Biochemist: The target is a TusA family sulfurtransferase from a Clostridia bacterium, possibly a single domain of it: MANYYLDLTGFVCPVPLIRTKEKIKELADGDILSIKTEHPRAVRNIMDWAYHEGYSFDVDDEENGVWFITLRKGQEEPDESR

The starting nanobody, numbered sequentially, is: EVQLVESGGGLVQPGGSLRLSCAASGSIGRILEEAWYRQAPGKGRELVAGIILGRATYYADSVKGRFTISRDNAKNTLYLQMNSLRPEDTAVYYCAFWLRRRGSPRPQLYWGQGTLVTVSS

The predicted pose of the binder on its target:
Amino acid sequence: MANYYLDLTGFVCPVPLIRTKEKIKELADGDILSIKTEHPRAVRNIMDWAYHEGYSFDVDDEENGVWFITLRKGQEEPDESR
Amino acid sequence: EVQLVESGGGLVQPGGSLRLSCAASGSIGRILEEAWYRQAPGKGRELVAGIILGRATYYADSVKGRFTISRDNAKNTLYLQMNSLRPEDTAVYYCAFWLRRRGSPRPQLYWGQGTLVTVSS
């Protein structure tokens, strides 16, 4: 399990999501990606995308207008059908 | 279990105001985001406004300055104050919560049933 970091402050939608999608392709299942952004709308868009991919995620802030999304690559639901 | 119930929709003339409420109940857990969406007939569901971690609000450009999202923590209720309503605001409005529930491996999105807002002369 490796930890990666992506600083996307200064970018506006849709760039933060696009760059997150590009970065996640370089990661292995179980790896962690932490994303920094200044825009709540980017946080929201990344959460929605991560959910549809099946990833686990969480959100925190530093109370200075900077947001962190932490996500873990890999499916968290049964692939089930099972 | 989680239940979201919207109320406050109705028929209003252009320029009028409505206040929507979304009452949340059940094992809520940690709220990552609470938001209002709307869906006009024949269109996709679109984001209207949201609150992240109960602290940062955001709005779609089409409603900024006219709509205000807010939360009453004591009542666990999300509000949308809609002022200066226009015919294009006509839609079914839904509240939605991103919740991380205890024991769940990932956050899940929960939806209310929707409340109809009609803006017409």
């Amino acid at each position: 399990m490796a930890n990666y970091y992506l600083d996307l402050t200064g970018f506006v939608c849709p760039v933060p999501l696009i760059r997150t999608k590009e970065k996640i392709k370089e990661l292995a299942d179980g790896d962690i990606l932490s994303i920094k952004t200044e825009h709540p709308r980017a946080v929201r868009n990344i959460m929605d995308w991560a959910y549809h991919e099946g990833y686990s995620f969480d959100v925190d802030d530093e109370e200075n207008g900077v947001w962190f999304i932490t996500l873990r690559k890999g499916q968290e639901e049964p692939d089930e059908s099972r | 279990e989680v239940q979201l119930v919207e109320s406050g929709g109705g028929l209003v003339q252009p320029g009028g105001s409505l206040r929507l409420s979304c009452a949340a109940s059940g094992s809520i857990g940690r709220i990552l985001e609470e938001a209002w969406y709307r869906q006009a007939p024949g269109k996709g569901r679109e984001l209207v406004a949201g609150i992240i971690l109960g602290r940062a609000t955001y709005y779609a450009d089409s409603v900024k300055g006219r709509f205000t999202i807010s939360r009453d923590n004591a009542k666990n209720t999300l509000y949308l104050q809609m002022n200066s309503l226009r015919p294009e605001d006509t839609a079914v409005y839904y509240c939605a919560f991103w919740l991380r529930r205890r024991g769940s491996p990932r956050p899940q999105l929960y939806w209310g049933q929707g409340t109809l807002v009609t803006v017409s002369s």

Structural biologist: All structures and changes in binding here are predicted, not measured.

Biochemist: What do the nanobody mutations I52→V, R55→K, Y58→F and R106→G do?

Structural biologist: Predicted binding is reduced. In CDR2, I52 and Y58 lie against target P40 and R55 pairs with target D61, while R106 in CDR3 reaches target Y51 and E77. The variant has no reliable pose, so the cause is unclear.

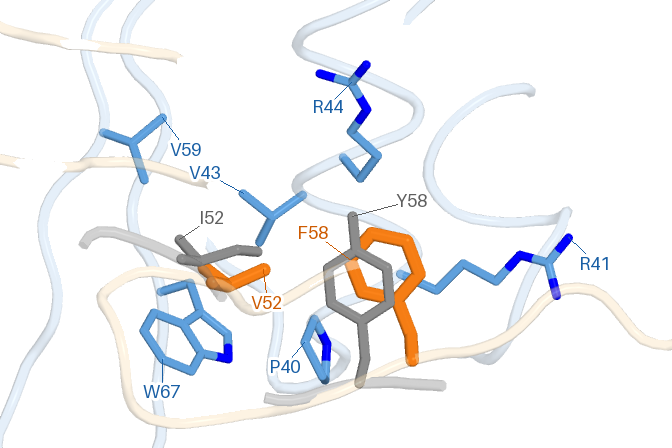
I52→V and Y58→F near target P40, R44 and W67, with old side chains gray, new ones orange and target residues blue. Throughout, dashed lines are the polar contacts of just the one model drawn; a bond that most other predictions lack is treated as absent in the text.

Biochemist: And E33→D with I52→L?

Structural biologist: Predicted binding is essentially unchanged, so the starting design remains the parent. D33, in CDR1, gains a salt bridge to target R44, and leucine covers the same nonpolar patch as isoleucine: target P40, V43 and W67.

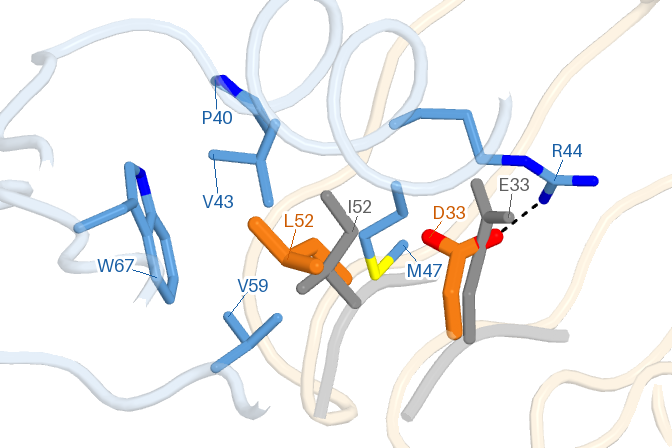
I52→L and E33→D with target P40, V43, R44 and W67.

Biochemist: What about P105→A and P107→K in CDR3?

Structural biologist: The variant underperforms in silico. The prolines rest on target E76 and F57 respectively and may stiffen the loop, but without a dependable pose that is conjecture.

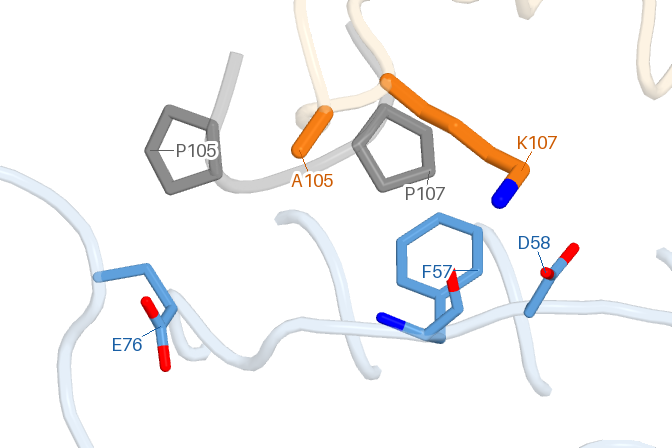
P107→K and P105→A overlaid on the parent's pose, near target F57 and E76.

Biochemist: How do E33→W and A56→W fare?

Structural biologist: They rank lower. The parent's E33 touches target R44 and M47, and its A56 sits against target P40 and W67. Tryptophans may crowd these sites, though the model cannot place this variant with confidence.

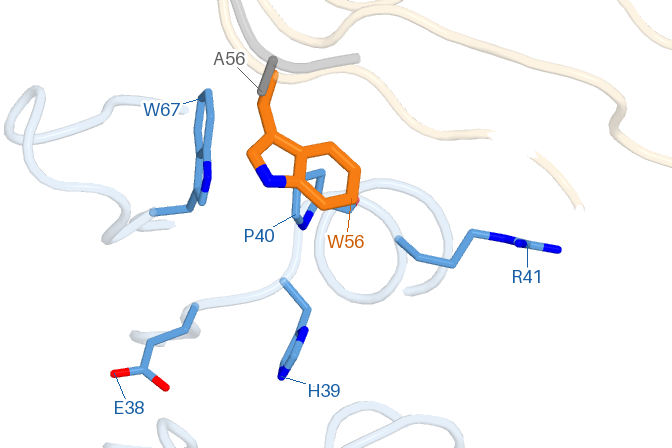
A56→W overlaid on the parent's pose, near target P40 and W67.

Biochemist: The next step is Y58→E with W98→Y.

Structural biologist: That is predicted to bind much more tightly and becomes the parent. E58 forms a salt bridge with target R41. In CDR3, Y98 keeps tryptophan's contacts with target Y51 and F57 and adds a hydrogen bond to D48. Either polar pairing could contribute.

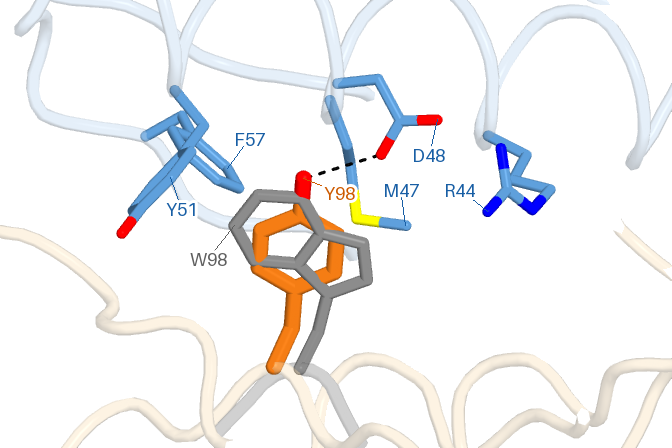
W98→Y with target M47, D48, Y51 and F57.

Biochemist: What follows from L32→R and R55→L?

Structural biologist: Predicted binding is greatly reduced, with no trustworthy pose. A charge replaces the CDR1 leucine lying on target F57, and the salt bridge to target D61 becomes impossible. Both are plausible costs.

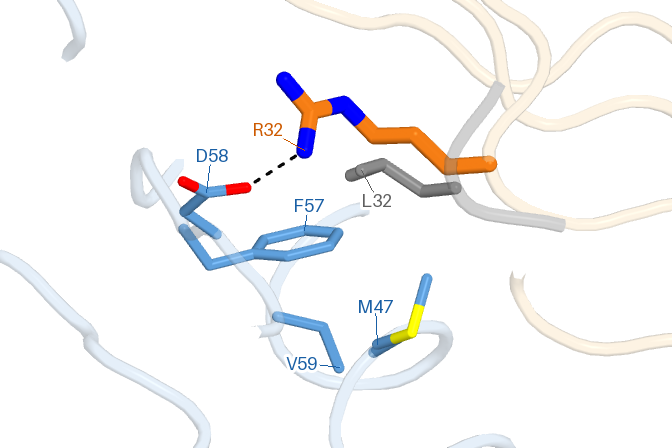
L32→R with target F57, D58 and V59.

Biochemist: And L32→V with L53→M?

Structural biologist: This ranks far lower. The shorter V32 touches target V59 instead of F57. M53, in CDR2, keeps target V59 and W67 but loses D60, and the nanobody's R30 stops hydrogen-bonding to the V59 backbone. Shape seems to matter here as well as hydrophobicity.

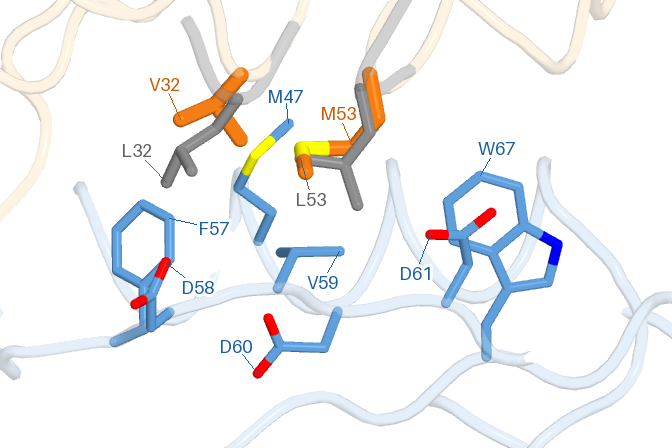
L53→M and L32→V with target F57, V59 and W67.

Biochemist: What happens with R30→G and A56→E?

Structural biologist: The variant is less likely to bind, by the model. Glycine gives up CDR1's links to target D58 and V59. E56 pairs with target R41 but leaves P40 and W67, and the pose shifts, taking the nanobody's E33 off target R44 and M47.

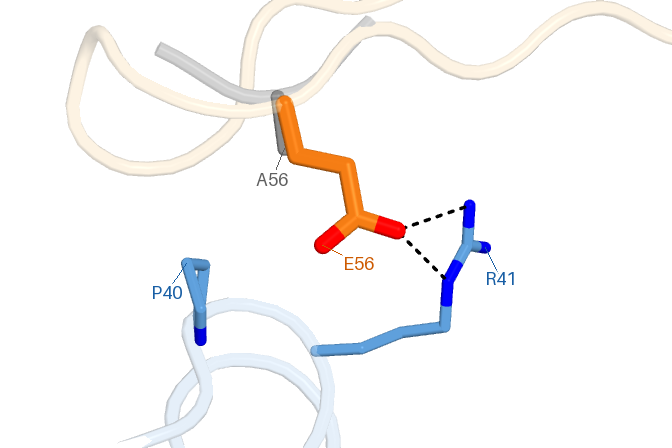
A56→E near target P40 and R41, with the old binder overlaid on the new pose.

Biochemist: Take L32→N, Y59→H, Y98→L and Q108→A together.

Structural biologist: They underperform badly in silico. N32 only grazes target F57, and L98 has no hydroxyl to offer target D48. Nanobody positions 59 and 108 have little contact to lose, so I suspect the other mutations.

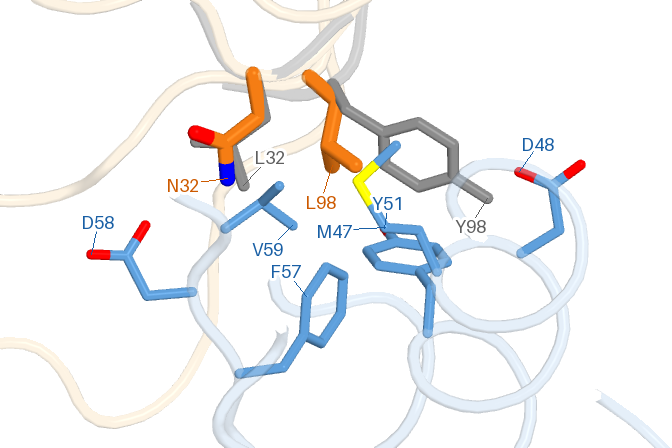
Y98→L and L32→N with target D48, Y51 and F57.

Biochemist: What about E33→D with S104→R?

Structural biologist: Predicted binding is improved, and this becomes the parent. D33 keeps the salt bridge to target R44 without the parent glutamate's closeness to target D48, perhaps easing repulsion. The nanobody's E58 now pairs with R44 too. R104, in CDR3, makes no lasting contact, so its share is unknown.

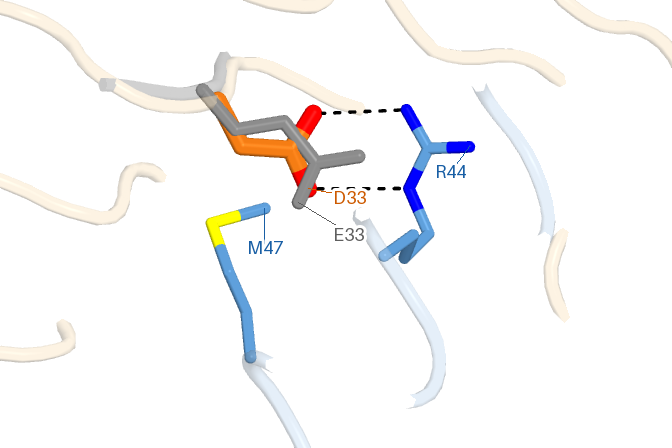
E33→D with target R44 and M47.

Biochemist: And D33→G with E58→K?

Structural biologist: That is predicted to bind far more weakly. No credible pose emerges, but the acids facing target R41 and R44 are gone, and lysine would probably repel those arginines.

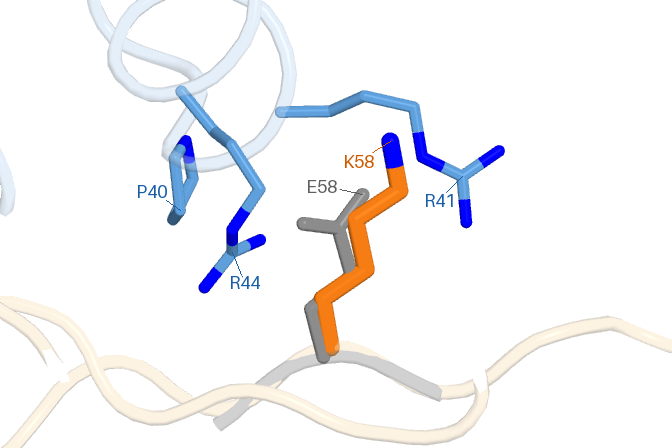
E58→K overlaid on the parent's pose, near target R41 and R44.

Biochemist: How does E58→Y with P107→A compare?

Structural biologist: It ranks lower. Y58 trades salt bridges for packing against target P40, R41 and R44. A107 still touches target F57, but the nanobody's P105 loses its backbone hydrogen bond to target S56. This step cannot separate lost charge from a possibly looser loop.

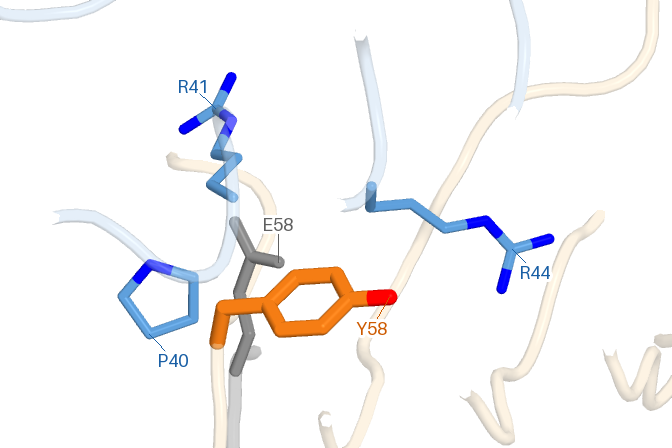
E58→Y with target P40, R41 and R44.

Biochemist: Now L32→N with D33→F.

Structural biologist: This is much less likely to bind, by the model. N32 leaves target F57 to hydrogen-bond with D58 and V59, while F33 keeps target M47 but cannot form the R44 salt bridge. The pose shifts, and the nanobody's Y98 loses target D48.

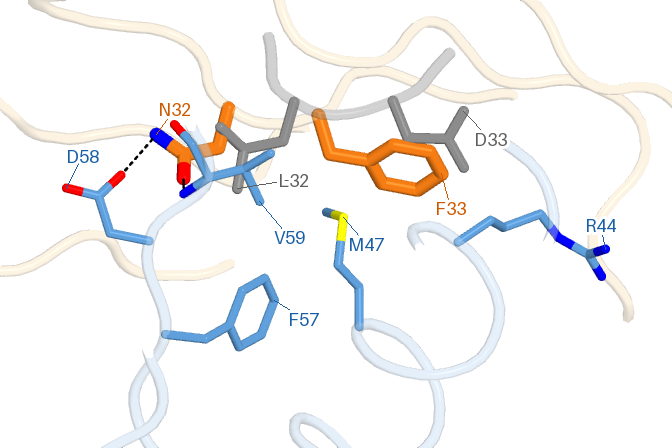
L32→N and D33→F with target R44, M47, F57 and D58.

Biochemist: What do L32→Y and L109→M give?

Structural biologist: Sharply reduced predicted binding. M109, in CDR3, rests on target Y51 as leucine does. Y32, however, leaves target F57 for D58 and V59, and in the shifted pose the nanobody's R30 loses its links to both. The ring may be too large here.

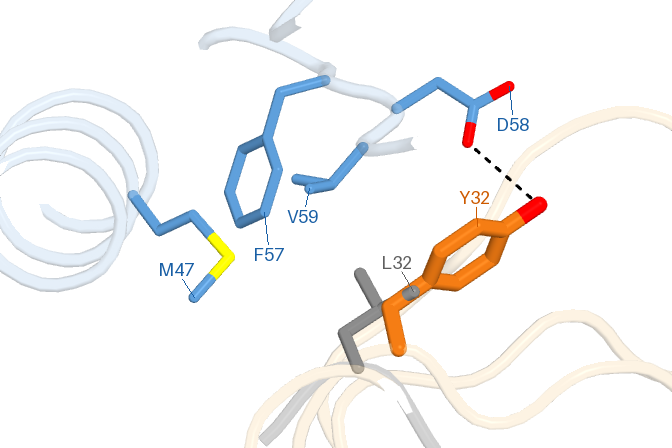
L32→Y with target F57, D58 and V59.

Biochemist: And D33→E, L53→M, Y59→T and L109→W?

Structural biologist: The set ranks far lower, and its pose is too uncertain to assign blame. It alters the parent's contacts with target R44, W67, R41 and Y51 respectively. L53→M also features in an earlier poor prediction, though never alone.

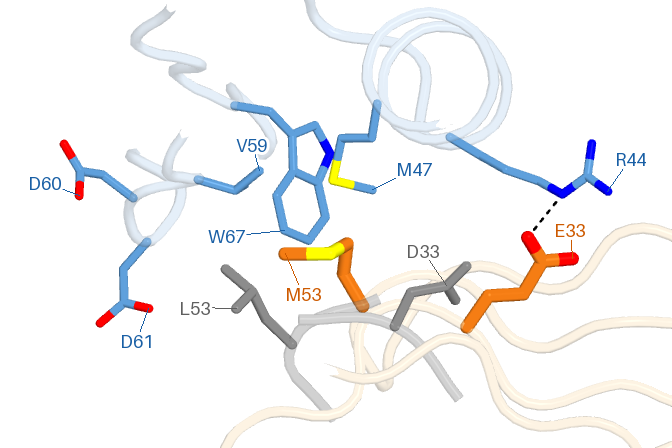
L53→M and D33→E overlaid near target R44, M47, V59 and W67.

Biochemist: What about D33→E, I52→L, E58→Y and Y59→F?

Structural biologist: This outperforms the parent in silico and replaces it. E33 holds target R44 and M47, L52 extends to target V59, and Y58 covers target P40, R41 and R44. F59 merely brushes R41, while framework Y37 regains a hydrogen bond to R44. Better overall packing may be responsible; evidently position 58 need not be acidic.

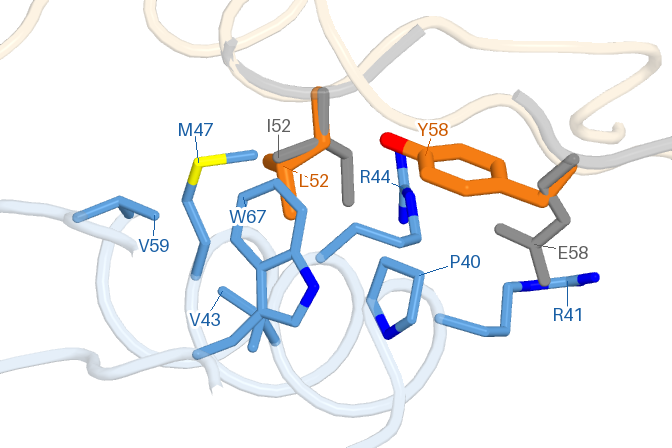
I52→L and E58→Y with target P40, R41, R44 and V59.

Biochemist: How do R30→E and R100→N come out?

Structural biologist: Predicted binding is about unchanged, and the parent stays. E30 swaps salt bridges with target D58 and D60 for a like charge beside D58. N100, in CDR3, drops the hydrogen bonds to target S56 and F57. The contacts do not explain why this is tolerated.

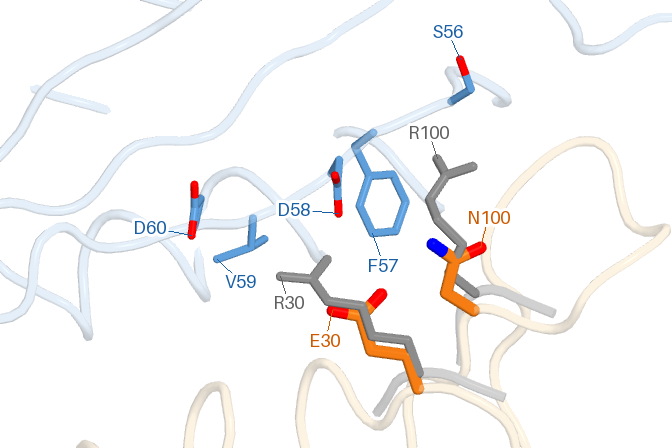
R30→E and R100→N with target S56, F57, D58 and D60.

Biochemist: And L53→R, R55→K, Y58→W and L109→Y?

Structural biologist: That is predicted to bind much more weakly. R53 gains a salt bridge to target D60, K55 keeps target D61, and Y109 stays on target Y51. But W58 loses steady contact, and the nanobody's Y98 lets go of target D48 and F57, losses that may outweigh the new pairing.

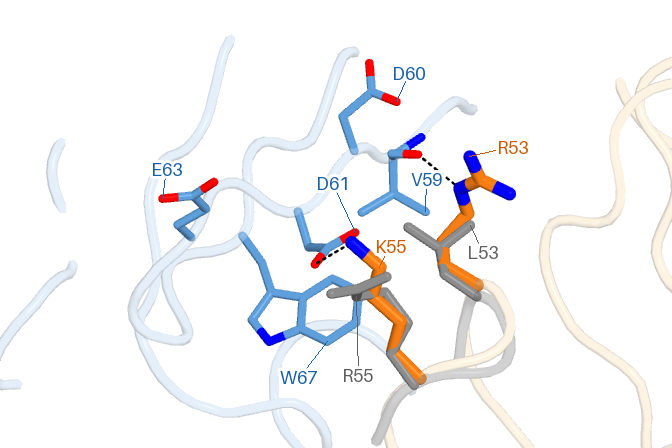
L53→R and R55→K with target V59, D60, D61 and W67.

Biochemist: Which design is best overall?

Structural biologist: The current parent, which ranks far higher than the start and has a confidently predicted interface. It carries I52→L, Y59→F, W98→Y and S104→R: EVQLVESGGGLVQPGGSLRLSCAASGSIGRILEEAWYRQAPGKGRELVAGILLGRATYFADSVKGRFTISRDNAKNTLYLQMNSLRPEDTAVYYCAFYLRRRGRPRPQLYWGQGTLVTVSS

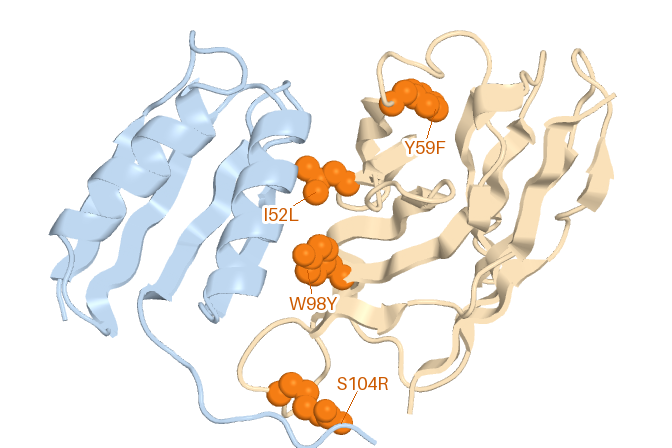
The final complex, target pale blue and nanobody pale orange, with side chains that differ from the start as orange spheres.

Biochemist: So what does this target want from a binder?

Structural biologist: The predictions favor nonpolar packing bordered by matched polar groups. In the nanobody, that means L32 and P107 on target F57, with L52, L53 and a small A56 around target W67. They also favor Y98, whose ring meets target Y51 and F57 while its hydroxyl reaches D48. Facing target R41 and R44, they prefer an acid at nanobody position 33 and tyrosine or glutamate at 58. R55 complements target D61, whereas R30 and R100 appear replaceable despite their contacts.

Designs fare worse in silico when they replace L32, L53 or P107, remove the acid at 33, or put lysine or tryptophan at 58. Those mutations always come with others, so each warning is an inference.